Substitutions in a minibinder against a mycobacterial Clp R domain-containing protein

The target was a Clp R domain-containing protein from an unclassified Mycobacterium.

Target sequence: MFERFTETARQSIVGSQREAKSLNQASVGAELLLVSVLDQPDPILGPILESHGINAAAVRGRIWAVCDAGGETPSGHIPFSPEVKKALELSLRESLGLGHTEIGPLHLLLGVLAEGDNAGVQTLRDLNVDVAALTRELKTRAG

Starting minibinder: MSYKELSKEEQEKLIKKVEELAKKYKGNPEKLRKEVYKMMDKYKENDVFLFSLEAYLEDIIANQ

The two are predicted to dock like this:
């Protein structure tokens, strides 16, 4: 299970929890997983993001502008939101469906997009990203 | 591809166990990782809670 995730995918997951902690969130939201994925270098994902006008700083800026910084967090562990749990399950399904053996940042993004009804997808739509076109290109370039 | 969730009680026990191990092996992140992964091997592969627990482990190590 743990070995299926690439180092950059693991850094995305760790980074999303750290950012949720810095924002005093009760759970790790899909928007935080999304922006942490966008932070990772990836030779396939990077050019696709650029061609769709997706900028990690702009996405993060939007997230932080609308984020309601929480109060006190009772423990150090911050659980995944239900949407992130589903997105992680879907990222495994996307990797397997493509015939891949590992889950990288591209598969994490596909998982967030496939979950579909989450704050990460909404952030992309608010920034005028054509989510359907993005999804199609990601699958074409991955496969 | 099937997903099964650990109960909240089991999740809380695992979180506490990671915290106990982190105290016991403070300053020895390789031993800490080894013990936490050994503990996790007892569970089913597809439980996404274990990914959040791995992320928590790495956060603890980074802040030691």
């Amino acid at each position: 299970m743990f070995e299926r995730f690439t180092e950059t995918a693991r850094q995305s997951i760790v980074g999303s929890q750290r950012e949720a902690k810095s924002l005093n969130q009760a759970s790790v939201g899909a928007e935080l997983l999304l922006v942490s994925v966008l932070d990772q270098p990836d030779p396939i994902l990077g050019p696709i993001l650029e061609s769709h006008g997706i900028n990690a700083a702009a996405v993060r800026g939007r997230i932080w502008a609308v984020c309601d910084a929480g109060g006190e967090t009772p423990s150090g562990h911050i659980p995944f939101s239900p949407e992130v749990k589903k997105a992680l399950e879907l990222s495994l399904r996307e990797s397997l469906g493509l015939g891949h053996t590992e889950i990288g940042p591209l598969h994490l993004l596909l998982g967030v997009l496939a979950e579909g009804d989450n704050a990460g997808v909404q952030t992309l739509r608010d920034l005028n990203v054509d989510v359907a076109a993005l999804t199609r290109e990601l699958k074409t370039r991955a496969g | 591809m099937s997903y099964k969730e650990l109960s909240k009680e089991e999740q809380e026990k695992l979180i506490k166990k990671v915290e106990e191990l982190a105290k016991k092996y403070k300053g020895n992140p390789e031993k800490l990782r080894k013990e936490v992964y050994k503990m996790m091997d007892k569970y089913k592969e597809n439980d996404v809670f274990l990914f959040s627990l791995e992320a928590y482990l790495e956060d603890i190590i980074a802040n030691q």

All structures described here, and all gains, losses and ties in binding, were computed rather than measured.

Round 1. The first substitution was E to M at position 58, in the binder's third helix, where the glutamate lay against the target's V14. Predicted binding was essentially unaffected. Methionine kept the V14 contact, and elsewhere the binder's E5 formed a salt bridge with the target's K85. The charge at 58 seemed dispensable, and the starting design remained the current lead.

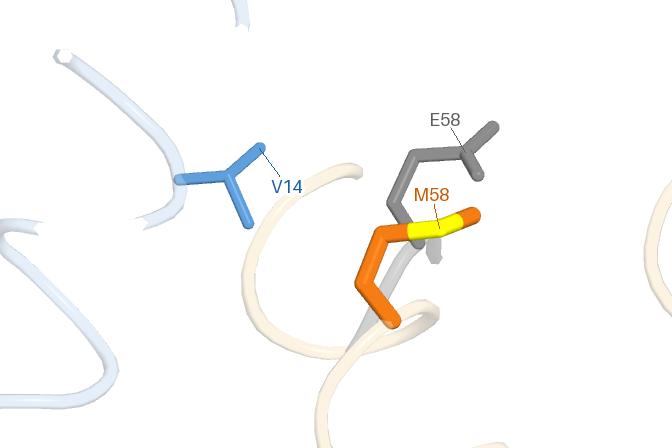
E to M at position 58 beside the target's V14, with the old side chain in gray, the new one in orange and target residues in blue. Dashes in these pictures mark polar contacts in a single prediction; the text counts only contacts that most of the models share.

Round 2. Next came K to E at position 44, a loop lysine that only grazed the target's M1. Following this substitution, the binder was predicted to hold about as tightly as the current lead. The glutamate made no lasting contact, while the binder's E45 came near the like-charged target E3. Position 44 was probably too peripheral to matter, and the substitution was not kept.

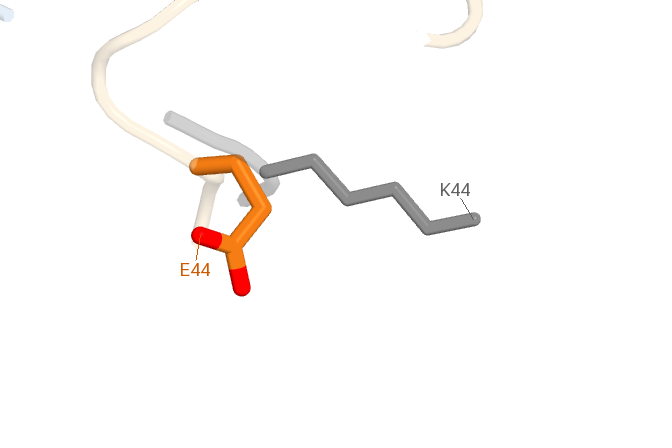
K to E at position 44, with no target residue near enough to be drawn.

Round 3. This round combined E to N at position 45 with E to N at position 58. The first glutamate, in a loop, brushed the target's M1, and the second rested on its V14. According to the model, the pair likely had no effect on binding. Both asparagines kept those contacts, and the bridge from binder E5 to target K85 appeared again. Neither acid seemed essential, and the current lead stood.

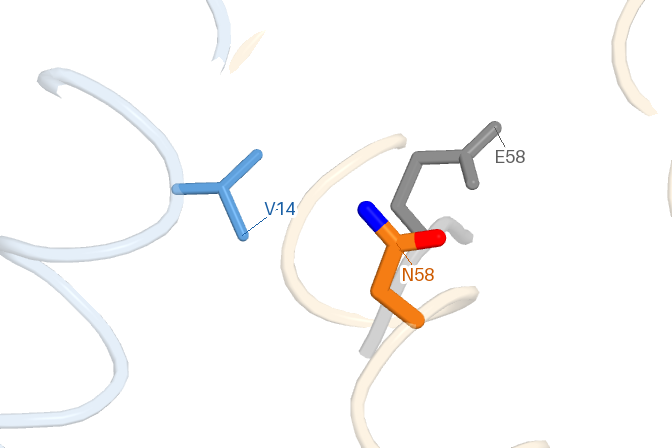
E to N at position 58, next to the target's V14.

Round 4. The substitution was F to L at position 51, in the third helix, where the ring sat against the target's M1, F2, F5 and F80. The variant's modelled grip tightened greatly. Leucine gave up M1, kept the phenylalanines and reached the target's R10 and I13, and the bridge from binder E5 to target K85 formed too. A smaller, branched side chain probably fitted this hydrophobic pocket better than a rigid ring. This became the current lead.

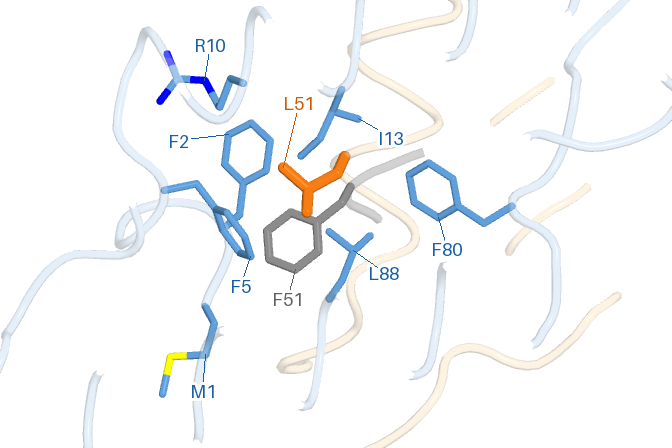
F to L at position 51, among the target's M1, F2, F5, R10, I13, F80 and L88.

Round 5. Near the start of the third helix, the substitution was D to P at position 47, an aspartate with no consistent target contact. Predicted affinity turned out higher. Proline settled against the target's M1 and F2. The binder's Y3, V48 and L51 picked up the target's E89, F80 and L88, respectively, and binder E5 no longer lay near the like-charged E89. A nonpolar residue probably suited this greasy patch better than an acid, and proline is well tolerated in a helix's first turn. The substitution was carried forward.

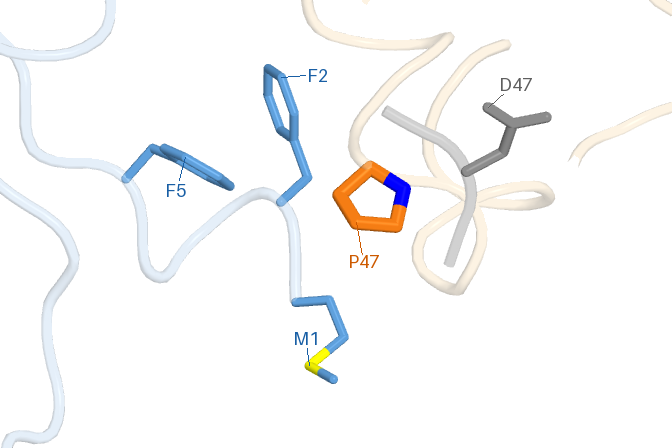
D to P at position 47, by the target's M1, F2 and F5.

Round 6. This round paired P to Y at position 47 with D to T at position 59. The proline touched the target's M1 and F2, and the aspartate, farther along the helix, made a salt bridge with its K21. With both introduced, the computed verdict was improvement. Tyrosine extended the contact to the target's F5 and L92, while threonine lost the bridge and only skimmed Q17, R18 and K21. The binder's S2 gained a hydrogen bond to target E89, and its Y3 and L51 met target K85 and R10, respectively. The ring's wider hydrophobic coverage was a plausible cause, but neither substitution was tested alone. Both entered the current lead.

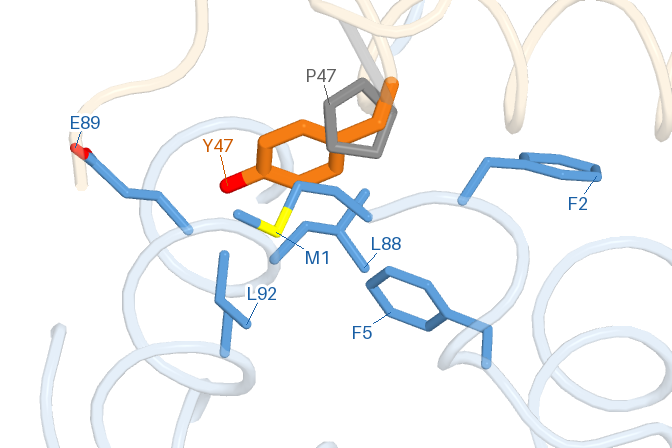
P to Y at position 47, with the target's M1, F2, F5, L88, E89 and L92.

Round 7. Here V to F at position 48 was examined, at a third-helix valine nestled against the target's F80, K85 and L88. Predicted binding was sharply diminished. Phenylalanine touched L88 and E89 but lost F80 and K85, and the binder's S2 and Y3 let go of the target's K85 and E89. The ring was probably too large for the site and displaced the binder's N-terminal loop. It was discarded.

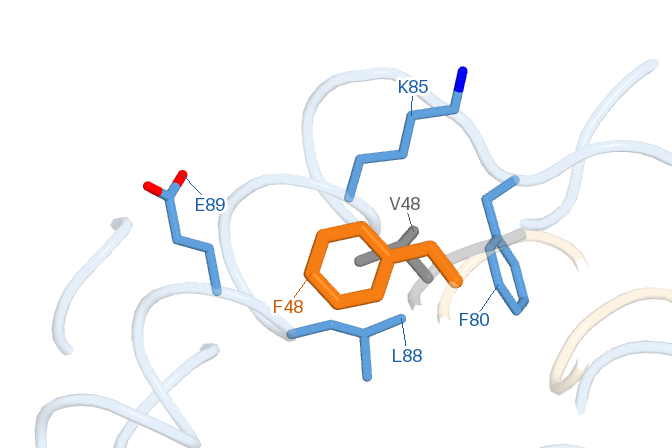
V to F at position 48, facing the target's F80, K85, L88 and E89.

Round 8. Two third-helix substitutions came together, F to L at position 49 and T to V at position 59. The phenylalanine had slight contact with the target's H77, as did the threonine with Q17, R18 and K21. Following the pair, the binder was expected to bind far less tightly. The model could not place it reliably, so there were no new contacts to interpret. Such light original contacts did not explain the loss, and neither substitution could be singled out. Both were dropped.

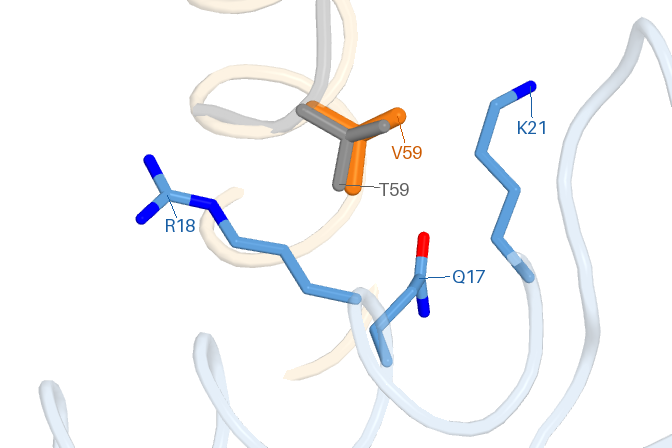
T to V at position 59 near the target's Q17, R18 and K21, with the variant laid onto the earlier design's pose.

Round 9. The substitution was Y to F at position 56, where the third-helix tyrosine lay against the target's G76 and H77 and hydrogen-bonded to the backbone of Q17. By the model's account, it likely left binding unchanged. Phenylalanine lost the hydrogen bond but stayed on G76 and H77, suggesting that the ring mattered more than the hydroxyl. The current lead kept its tyrosine.

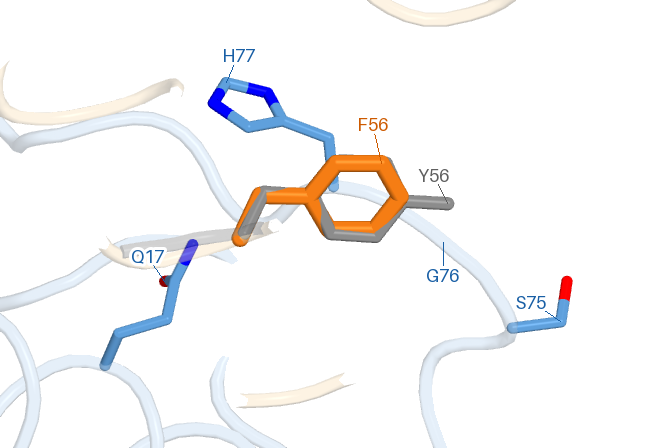
Y to F at position 56, beside the target's Q17, S75, G76 and H77.

Round 10. In the N-terminal loop, S to G at position 2 replaced a serine hydrogen-bonded to the target's E89. The predicted grip neither tightened nor loosened appreciably. Glycine made only glancing contact with E89. The bond was probably worth little, as is common where water competes at an interface's edge. The serine stayed.

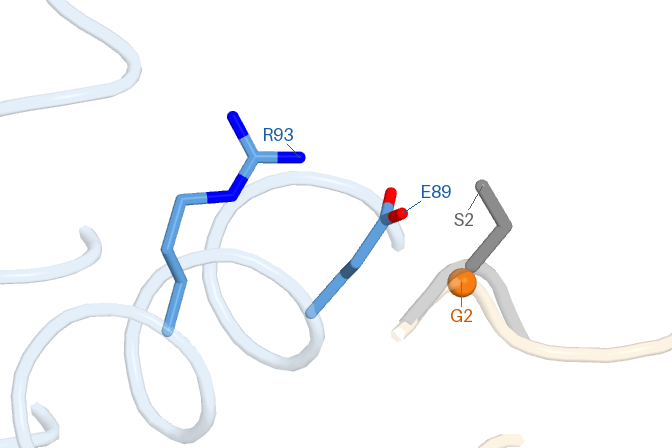
S to G at position 2, near the target's E89 and R93.

Round 11. This round joined S to K at position 52 with N to D at position 63. The serine, midway along the third helix, hydrogen-bonded to the target's H77 and touched F80, while the asparagine at the helix's end just reached K21. Computed affinity turned out much lower, and no trustworthy complex emerged. A long, charged lysine may not have fitted the serine's close quarters, although the aspartate could have contributed. Neither was kept.

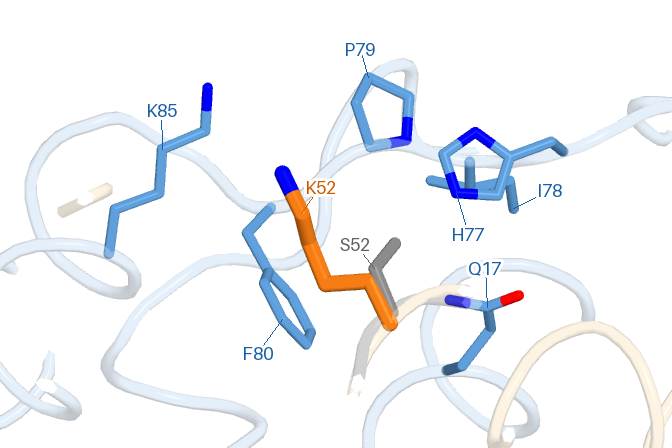
S to K at position 52 with the target's Q17, H77, I78, P79, F80 and K85, the variant laid onto the earlier design's pose.

Round 12. With L to F at position 51, the original residue replaced a leucine that contacted the target's F2, F5, R10, I13, F80 and L88. The model's verdict was severe impairment. Phenylalanine lost R10 and L88, and the binder's Y47, V48 and A55 lost the target's L92, F80 and I13, respectively. A new hydrogen bond from binder Y37 to target R10 did not compensate. In agreement with round 4, the ring seemed to keep the helix from seating closely, and leucine was retained.

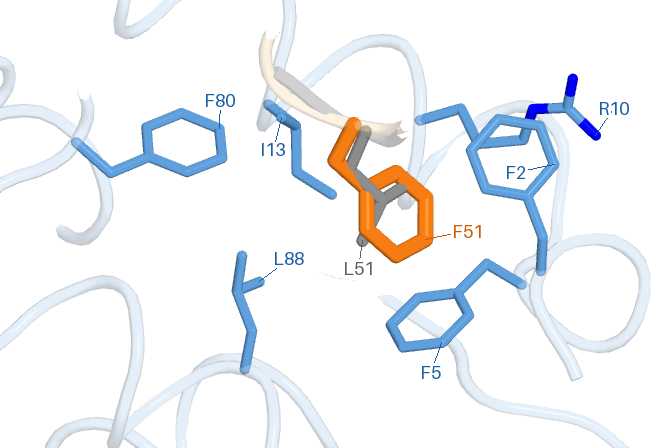
L to F at position 51, among the target's F2, F5, R10, I13, F80 and L88.

Round 13. Here E to Q at position 54 was examined with A to W at position 55, both in the third helix. The glutamate lay against the target's F2 and R10 and formed a salt bridge with the latter, and the alanine faced I13, V14 and Q17. Modelled binding was greatly diminished. Glutamine kept only F2, tryptophan met the same residues as alanine, and the binder's Y37 and L51 lost target F2 and R10, respectively. The missing bridge, the added bulk or both could have been responsible, and the pair was set aside.

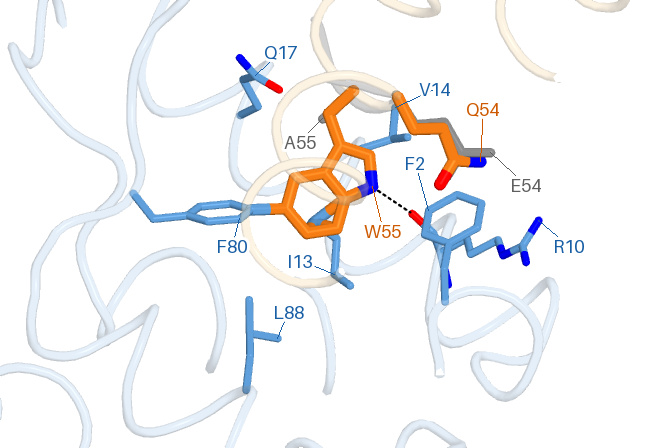
A to W at position 55 and E to Q at position 54, with the target's F2, R10, I13, V14, Q17, F80 and L88.

Round 14. The substitution was T to L at position 59, where threonine lightly touched the target's Q17, R18 and K21. Afterward the binder was predicted to hold much less tightly. Leucine leaned on Q17, and the binder's L51 lost target R10. These modest shifts did not fully explain the drop, but a hydrophobic residue may have been ill suited to such polar surroundings, which would also fit the valine of round 8. Threonine stayed.

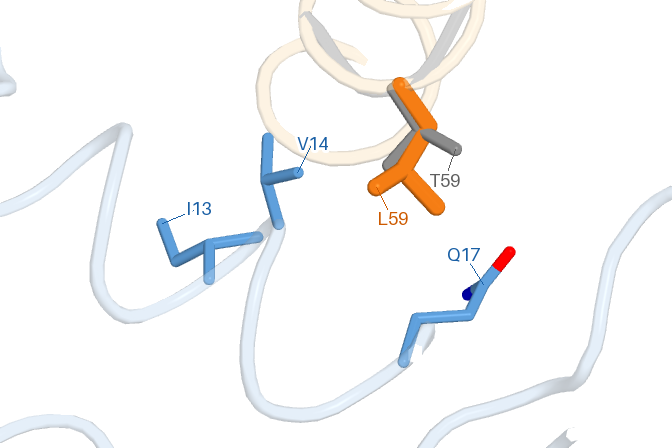
T to L at position 59 by the target's I13, V14 and Q17, with the old binder laid onto the new pose.

Round 15. Next was A to I at position 55, whose methyl group sat against the target's I13, V14 and Q17. The model indicated that this likely weakened binding a great deal, and it gave no dependable placement for the variant. Taken with the tryptophan of round 13, this suggested that there was little room where the binder's helix met the target's. Alanine was retained.

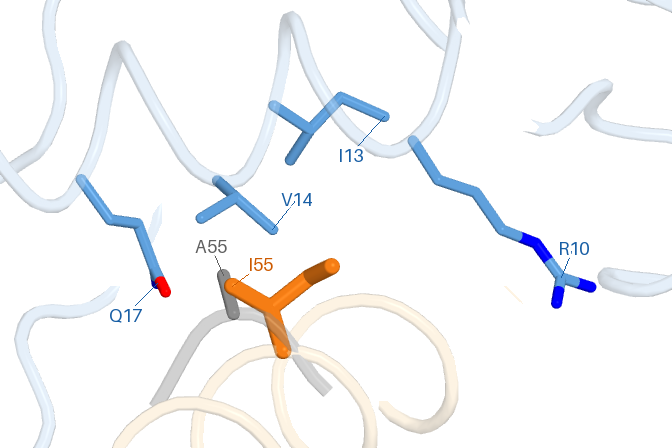
A to I at position 55, facing the target's R10, I13, V14 and Q17.

Round 16. This round combined I to V at position 15 with E to V at position 58. The isoleucine, in the first helix, touched the target's H77, while the glutamate rested on V14 and made a backbone hydrogen bond with R18. The predicted grip loosened drastically, leaving the binder's position uncertain. Shortening residue 15 may have weakened the H77 contact or the binder's core. Position 58 had earlier accepted methionine and asparagine, but β-branched valine could have destabilized the helix. The causes could not be separated, and both substitutions were dropped.

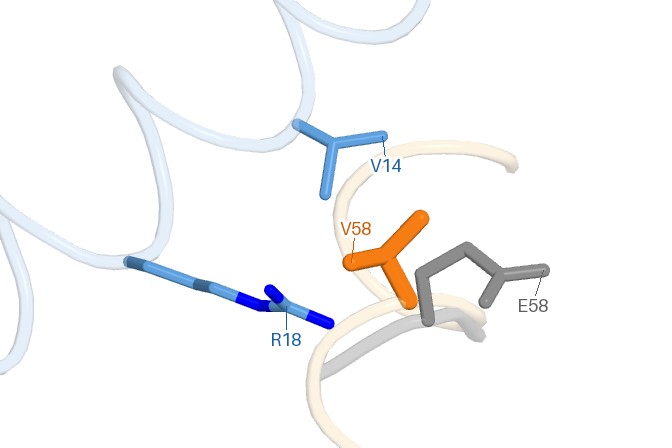
E to V at position 58 near the target's V14 and R18, with the variant laid onto the earlier design's pose.

Round 17. The substitutions were F to S at position 49, which grazed the target's H77, and E to K at position 58, which contacted its V14 and R18. Predicted affinity came out lower. Serine had no persistent contact, and binder S2 lost its bond to target E89. Lysine kept V14 and exchanged the R18 bond for a salt bridge with target E7. Both variants lacking F49 had fared poorly, hinting that its ring supported the binder's fold, but it was never replaced alone. The current lead stood.

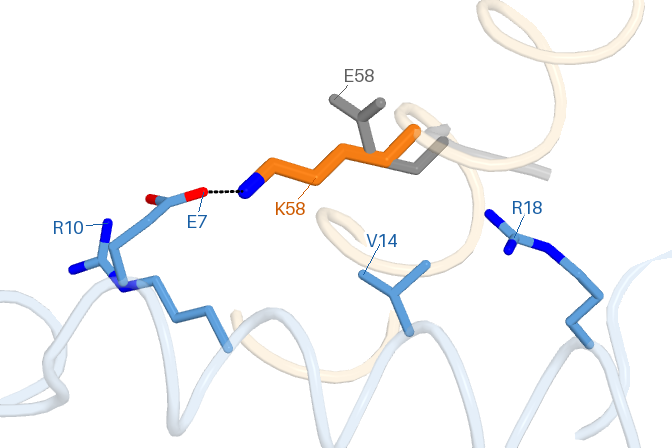
E to K at position 58, with the target's E7, R10, V14 and R18.

Round 18. The substitution was V to L at position 48, where valine contacted the target's F80, K85 and L88. The computed verdict was impairment, though milder than with phenylalanine. Leucine kept K85 and L88 but traded F80 for E89, and the binder's S2 and Y3 again lost their target contacts. Even a little extra bulk seemed to crowd the N-terminal loop, so valine stayed.

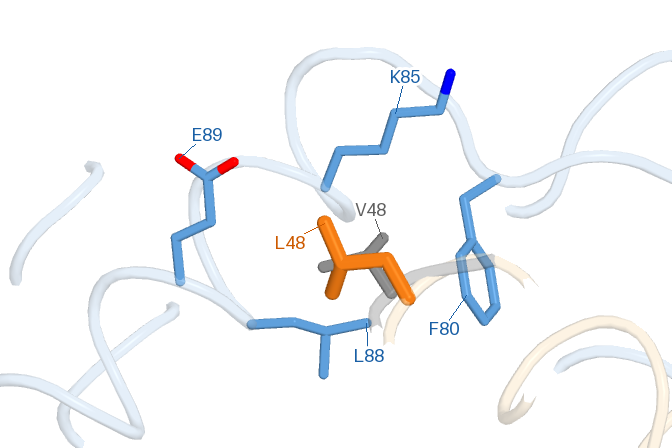
V to L at position 48, facing the target's F80, K85, L88 and E89.

The best design overall came from round 6 and differed from the start by D to Y at position 47, F to L at position 51 and D to T at position 59. It was predicted to bind far better than the start, with a confidently modelled interface.

Final minibinder: MSYKELSKEEQEKLIKKVEELAKKYKGNPEKLRKEVYKMMDKYKENYVFLLSLEAYLETIIANQ

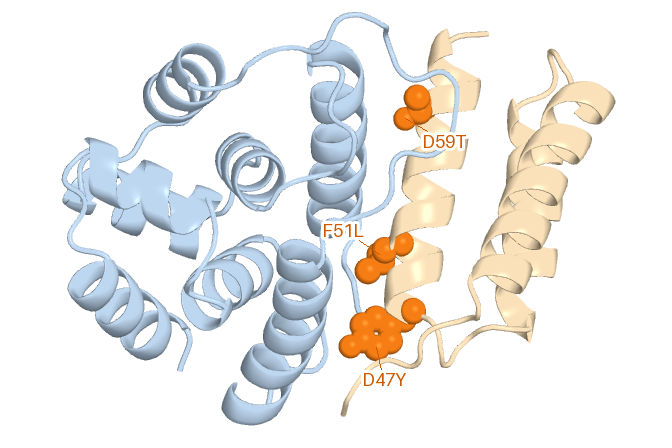
The whole final complex, with the target in pale blue, the binder in pale orange and the side chains that differ from the start as orange spheres.

The predictions favored a binder whose third helix fitted closely against the target's hydrophobic surface. They preferred leucine to phenylalanine at 51, in the pocket lined by the target's F2, F5, I13, F80 and L88, and a nonpolar or aromatic residue at 47, over the target's M1 and F2. They favored small side chains at the tight spots: valine at 48 against the target's F80, K85 and L88, alanine at 55 against its I13, V14 and Q17, and probably serine at 52 beside its H77. Either aromatic ring served at 56, and the polar rim near 59 took threonine far better than leucine.

The binder's E54, bridged to the target's R10, looked worth preserving, as did its I15 and F49, although each was changed only as part of a pair. Positions 2, 44 and 45 were forgiving, as was 58 toward methionine and asparagine. What the predictions most clearly disfavored was added bulk at 48, 51 or 55 and a larger hydrophobic residue at 59.